# Reshaping a nanobody against an L7Ae-family protein

An aspartate sits in a loop of the target, a negative charge beside a stretch of hydrophobic side chains. The target is a ribosomal protein L7Ae/L30e/S12e/Gadd45 domain-containing protein from a Tissierellia bacterium, and the binder is a nanobody. Every structure and binding outcome here is computed, not measured.

Target sequence: MNSGEVWKTKVLSLLGFAAKSGNLVTGSFAVDRALKEGSIDLLLFSEETSKKTIASFLHQRDLPSAVLTDSATMSKLTGVSNRHVFAVKRGKLAEAMIKEISRR

Starting nanobody: QVQLVESGGGLVQPRGSLRLSCAASGFTILVFRTSWYRQAPGKEREMVSTISPLLGRTNYSDSVKGRFTISRDNAKNTVYLHMNSLKPEDTAVYYCNAKMVRSTPWGQGTQVTVSS

Structure prediction before any mutation:
């Protein structure tokens, strides 16, 4: 009954771990700066993120990406409020998240 | 297991049209950038068109812009290349790939031949 959401539950748990372990960059300005440094493996957006904003971050980039859930839920998991754009640093958490997202 | 399989190639006359398909399995095309490349005899493989993850933003090489259209069907997990106004210069083996974090899987290719 809930099999279609198993990947989302796993990814949201990993998002929380990424935030606690310093592997998550949050907010449009910080994510843009981190992308220029080249150590980001995954882009994540809230459901409220505009198509224009998503397009601006994905333009000419070969990064996997996903829209996860509403901003309120993402805020609870990451401990930051009013953020819509997130980036996961290169590492095992990013790898695990990408595998779950790609299998949905 | 990740796999990409191209189909739809063939022999066509100039100004003709073809639709190529790239069926993906083992991953969803929504998450990774998917691209078409081609390689003509004696030339290096070159990008033809690409479609971004999520929003499906498209880009084209100058040589095909206005004649080719990349699209996708997320339900079938398939990317298409609609080729119109074909020229002998479009003769090549066409490949699709996906840009994953640690790999770039490719299909085996499909031959497109435009008679001169």
């Amino acid at each position: 009954m809930n099999s279609g959401e198993v990947w989302k539950t796993k990814v949201l748990s990993l998002l929380g771990f990424a935030a606690k372990s310093g592997n998550l960059v949050t907010g449009s300005f910080a994510v843009d700066r981190a992308l220029k440094e080249g150590s980001i493996d995954l882009l994540l957006f809230s459901e409220e993120t505009s198509k224009k904003t998503i397009a601006s971050f994905l333009h000419q980039r070969d990064l996997p990406s996903a829209v996860l859930t509403d901003s309120a839920t993402m805020s609870k998991l990451t401990g930051v409020s009013n953020r819509h754009v997130f980036a996961v640093k290169r590492g095992k958490l990013a790898e695990a998240m990408i595998k779950e997202i790609s299998r949905r | 297991q990740v796999q990409l399989v191209e189909s739809g190639g063939g022999l066509v006359q100039p100004r003709g049209s073809l639709r190529l398909s790239c069926a993906a399995s083992g991953f969803t095309i929504l998450v990774f950038r998917t691209s078409w490349y081609r390689q003509a005899p004696g030339k290096e493989r070159e990008m033809v068109s690409t479609i971004s993850p999520l929003l499906g933003r498209t880009n084209y090489s100058d040589s095909v812009k206005g004649r080719f259209t990349i699209s996708r069907d997320n339900a079938k997990n398939t990317v298409y290349l609609h080729m119109n106004s074909l020229k002998p210069e479009d003769t090549a083996v066409y490949y699709c790939n996906a840009k994953m974090v640690r790999s770039t899987p490719w299909g085996q290719g499909t031959q497109v031949t435009v008679s001169s």

Numbering is sequential along each chain, not by an antibody scheme. Initially, the binder's R33 pairs with that aspartate, target D62. Binder V31 and F32 in CDR1 rest on target P64, while binder L54 in CDR2 lies against target F45, L58, A66 and V67.

Each candidate carries replacements in the binder and is compared with the reference, the best design so far.

## 1. Positions 30 and 101

With L to E at position 30 and V to G at position 101, predicted binding grows much stronger. In CDR1, L30 only grazes target R104, whereas E30 forms a salt bridge with it. In CDR3, G101 gives up most of the valine's contact with target P64.

Elsewhere, binder V31 gains a backbone hydrogen bond with target S65, and binder S52 bonds to target D62 as R33 loses its salt bridge. The new charge pair plausibly helps, but neither replacement is tested alone. Both enter the reference.

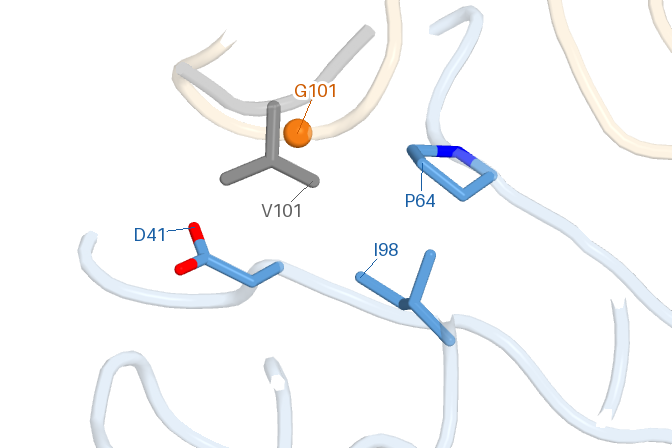
V to G at position 101 near target D41, P64 and I98, with the old side chain gray, the new one orange and the target's residues blue. The close-ups each come from a single predicted structure, whose polar contacts are dashed; the text follows the consensus of the predictions, so the two can differ.

## 2. Position 27

The variant with F to A at position 27 has a predicted affinity similar to the reference's. Either CDR1 side chain only brushes target S102, so the ring appears dispensable for binding. The reference stands.

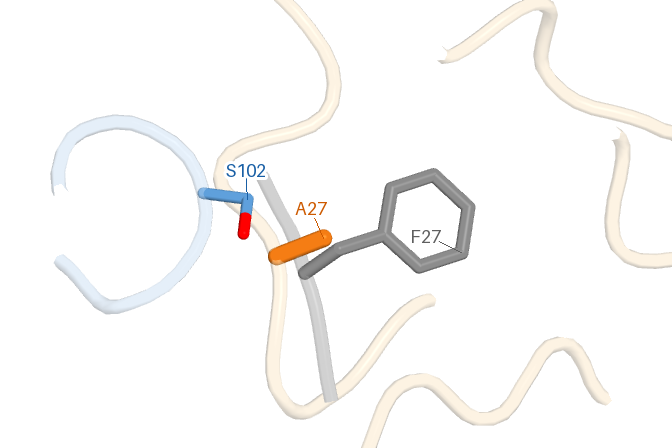
F to A at position 27, beside target S102.

## 3. Positions 26 and 54

Applied to this binder, G to L at position 26 and L to A at position 54 are predicted to be highly detrimental. Binder L54 nestles against target F45, L58, S65 and A66, but alanine scarcely reaches L58 and S65. In CDR1, L26 loses the glycine's faint contact with target S102. Underfilling the hydrophobic patch is a likely cause, though the effects are not separated. Neither is kept.

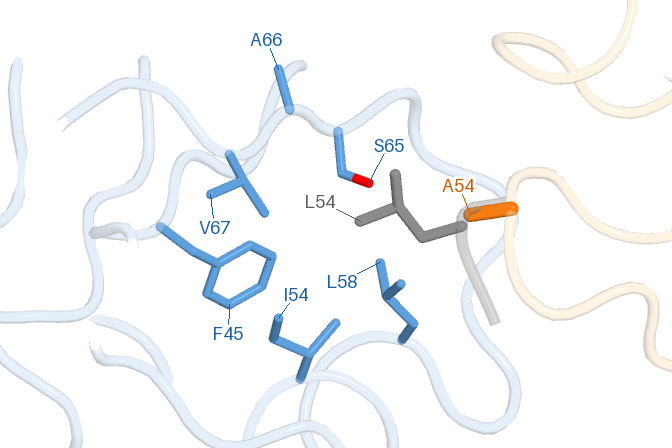
L to A at position 54, facing target F45, L58, S65 and A66.

## 4. Positions 26 and 54

G to S at position 26 with L to I at position 54 is a predicted loss for binding. Binder S26 makes no lasting contact. The isoleucine keeps the leucine's partners and adds target I54 and V67, yet binder S52 and P53 let go of target D62. Branching near the backbone may disturb CDR2, or the glycine may matter. The reference is unchanged.

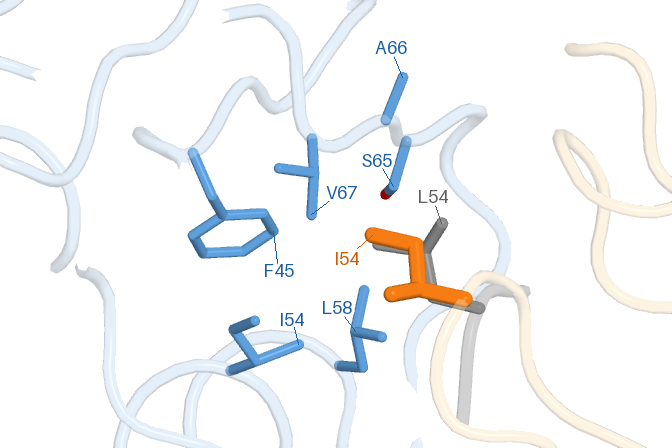
L to I at position 54, among target F45, I54, L58 and V67.

## 5. Position 99

In silico, K to R at position 99 should leave affinity about the same. Both positive CDR3 side chains just skim target P64, and the lysine stays.

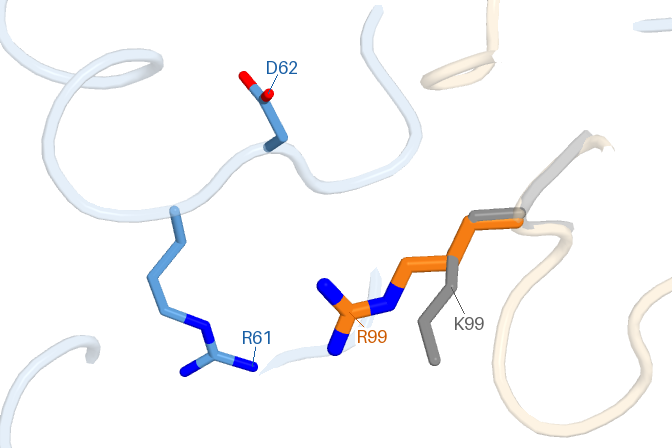
K to R at position 99, near target R61 and D62.

## 6. Positions 27 and 33

For F to H at position 27 with R to N at position 33, the model gives impaired binding. Binder H27 remains marginal. N33 touches target D62 as the arginine does, but without a complementary charge, and binder S52 loses its bond to D62. Since position 27 tolerates alanine, position 33 is the likelier cause. Both are dropped.

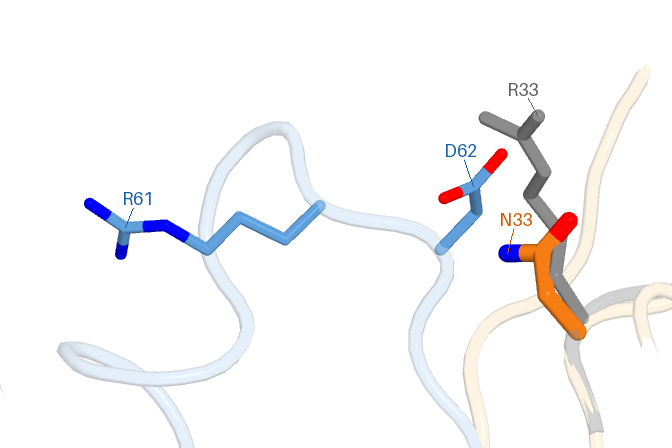
R to N at position 33, beside target R61 and D62.

## 7. Position 102

With R to Y at position 102, predicted binding strengthens. In the reference, this CDR3 arginine sits near target R90, another positive charge. Tyrosine instead lies along target E95, I98 and K99 on a helix. It probably relieves repulsion while covering nonpolar surface. This candidate becomes the reference.

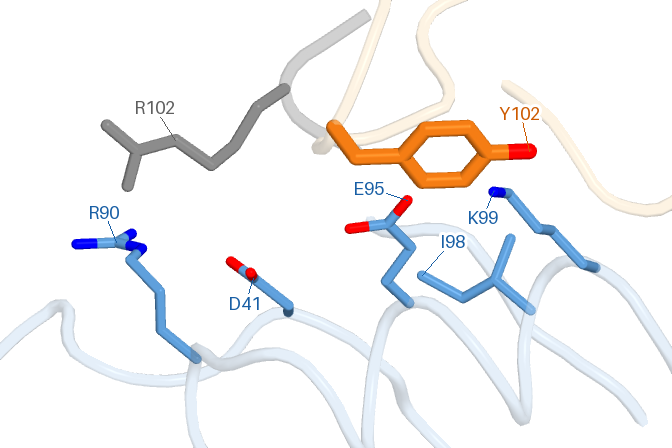
R to Y at position 102, with target R90, E95, I98 and K99.

## 8. Positions 57 and 102

The variant with R to G at position 57 and Y to R at position 102 has far lower predicted affinity. In CDR2, R57 forms a salt bridge with target D62, bonds to the backbone of L58 and leans on H59. Glycine does none of this.

Binder R102 pairs with target E95 but is again near R90. The loss exceeds what undoing the previous step would explain, suggesting that R57 matters too. The reference holds.

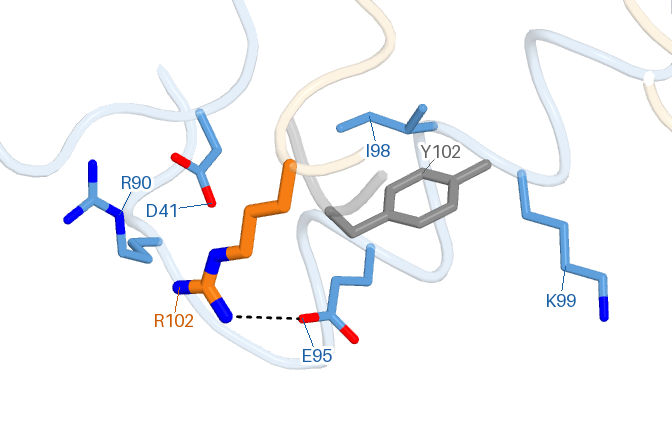
Y to R at position 102, with target R90, E95, I98 and K99.

## 9. Positions 27 and 53

F to H at position 27 and P to N at position 53 are predicted to harm binding greatly. Position 27 again changes little. In CDR2, P53 rests on target D62, while asparagine hydrogen-bonds to target S65 and the L63 backbone. Meanwhile, binder S52 and R57 lose their bonds to D62. The rigid proline may hold these neighbours in place. Neither replacement is retained.

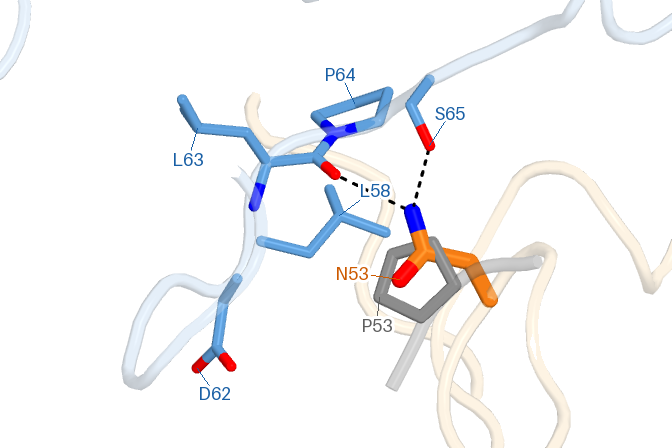
P to N at position 53, near target D62, L63 and S65.

## 10. Positions 52 and 54

S to A at position 52 with L to M at position 54 is a large computed loss. Alanine still touches target D62 but lacks the hydroxyl that bonds to it. Methionine leaves target F45 and A66, lying on P64 and S65. The whole binder shifts, and its V31 loses the backbone bond to target S65. Either replacement could be responsible, and both are discarded.

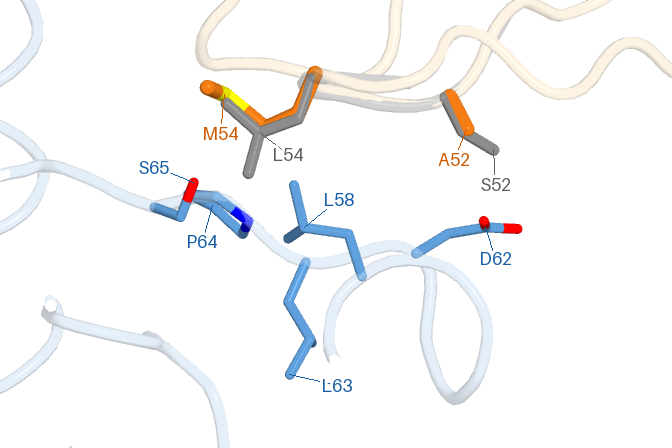
L to M at position 54 and S to A at position 52 near target D62, P64 and S65, with the old binder laid onto the new pose.

## 11. Position 52

In silico, S to P at position 52 should lower affinity. The serine's bond to target D62 disappears, and proline finds no stable partner. New bonds from binder R33 to the target backbone evidently do not compensate. Serine remains.

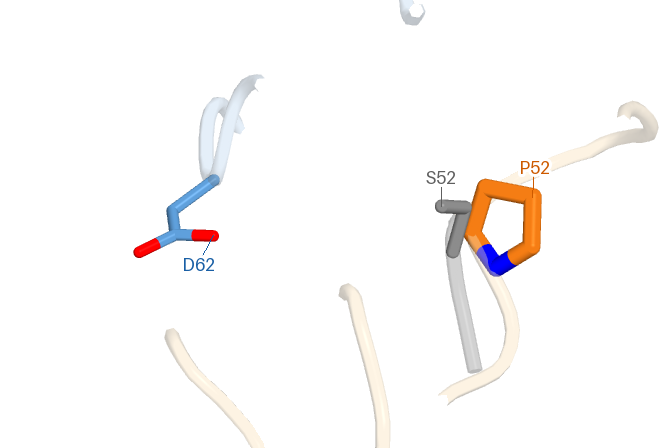
S to P at position 52, beside target D62.

## 12. Position 52

For S to F at position 52, the model gives severely impaired binding. The ring settles on target Q60 and R61 in place of the bond to D62, and binder R57 loses its salt bridge. Together, the variants at this position suggest a need for a small hydrogen-bond donor. The reference stands.

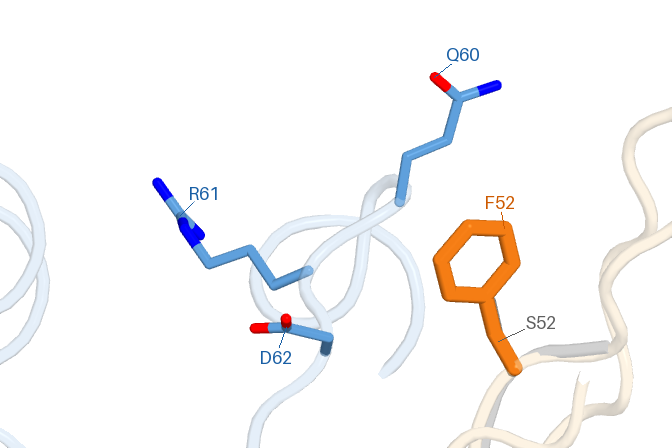
S to F at position 52, with target Q60, R61 and D62.

## 13. Position 102

With Y to E at position 102, predicted binding weakens. Glutamate abandons the tyrosine's contacts with target E95, I98 and K99, and binder R57 also loses its salt bridge. Neither charge tried here seems to match an aromatic ring, so tyrosine stays.

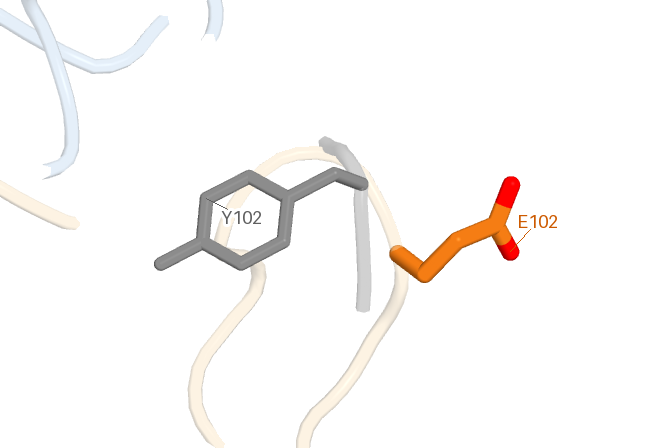
Y to E at position 102, with the old binder laid onto the new pose and no target residue close enough to draw.

## 14. Position 33

The variant with R to H at position 33 has lower predicted affinity. In the current reference, R33 again forms a salt bridge with target D62. Histidine touches D62 and bonds to the target's R61 backbone, but lacks that bridge, and binder S52 and P53 disengage from D62. Like asparagine, it probably offers too little reach and charge. Arginine is kept.

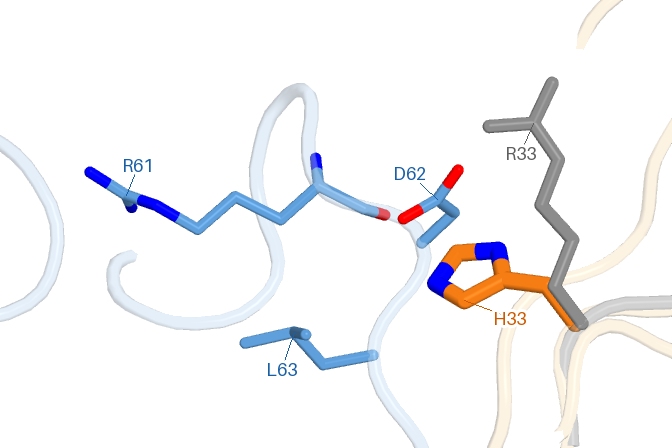
R to H at position 33, near target R61, D62 and L63.

## 15. Positions 31 and 102

V to H at position 31 and Y to E at position 102 are predicted to be detrimental. Histidine keeps the backbone bond to target S65 and the contact with I101, but trades P64 for W7 and A66. Binder E102 leaves the helix and approaches the like-charged target D41. The glutamate is unfavorable on its own, so the histidine's share is unclear. Neither is adopted.

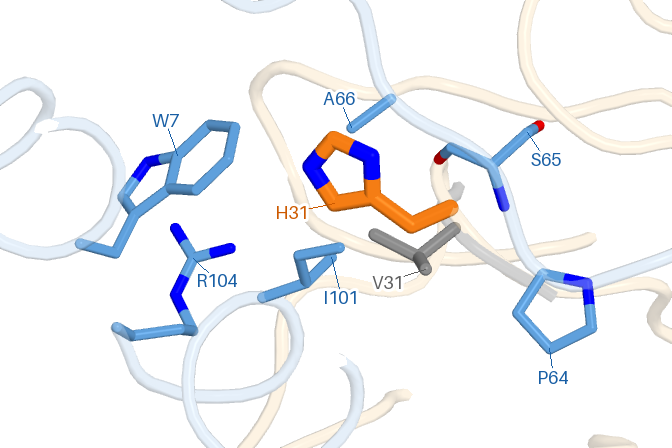
V to H at position 31, among target W7, P64, S65, A66 and I101.

## 16. Position 99

K to R at position 99, now alongside binder Y102, is binding-neutral in the prediction. Contact with target P64 stays faint, and the reference is unchanged.

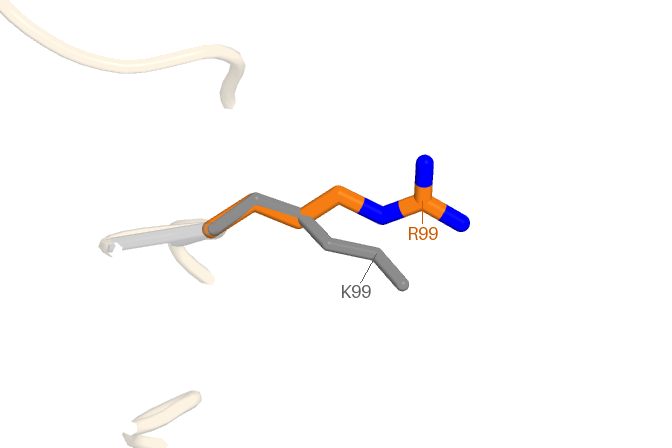
K to R at position 99, with no target residue close enough to draw.

## 17. Position 31

In silico, V to Y at position 31 should reduce affinity. Tyrosine keeps the backbone bond to target S65 but, like histidine, leaves P64 for A66. Binder T28 stops resting on target R104, and E30 loses its salt bridge there, suggesting that the bulky ring displaces CDR1. Valine stays.

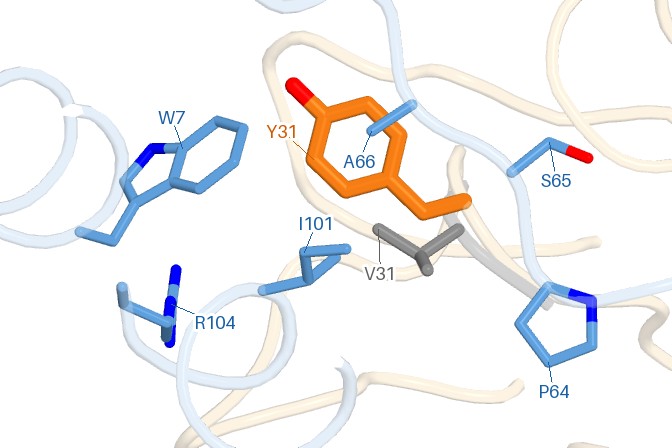
V to Y at position 31, near target P64, S65, A66, I101 and R104.

## What the predictions favor

The best design is candidate 7, carrying L to E at position 30, V to G at position 101 and R to Y at position 102. It is predicted to bind far better than the start, with a confidently modelled interface.

Final nanobody: QVQLVESGGGLVQPRGSLRLSCAASGFTIEVFRTSWYRQAPGKEREMVSTISPLLGRTNYSDSVKGRFTISRDNAKNTVYLHMNSLKPEDTAVYYCNAKMGYSTPWGQGTQVTVSS

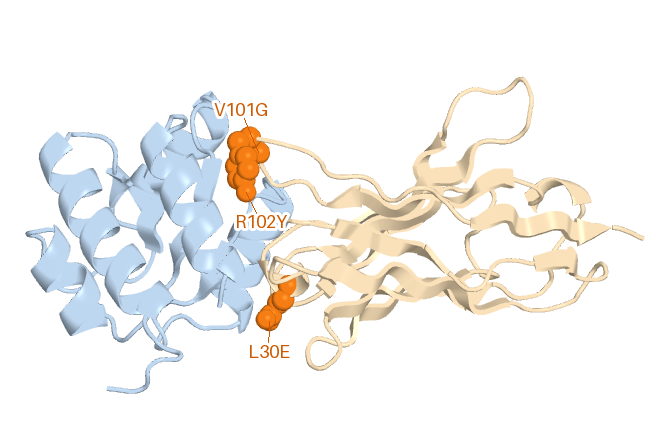
The final complex, with the target pale blue, the binder pale orange and side chains that differ from the start as orange spheres.

Around target D62, the predictions favor arginines at binder positions 33 and 57, a small donor at 52 and proline at 53. Leucine at binder position 54 suits the patch at target F45 and A66, although its alternatives are only tested in pairs. Binder L55 covers target K51, I54 and A55 in both the starting and final designs.

In the binder's CDR1, compact V31 and neighbouring F32 cover target P64, while T28 and acidic E30 hold target R104. In CDR3, an uncharged aromatic at position 102 suits the target helix at I98. Binder positions 27 and 99 tolerate the single replacements tried.

The predictions argue against bulk at binder positions 31 and 52, charge at 102, and replacements that gain new contacts while loosening the network around target D62.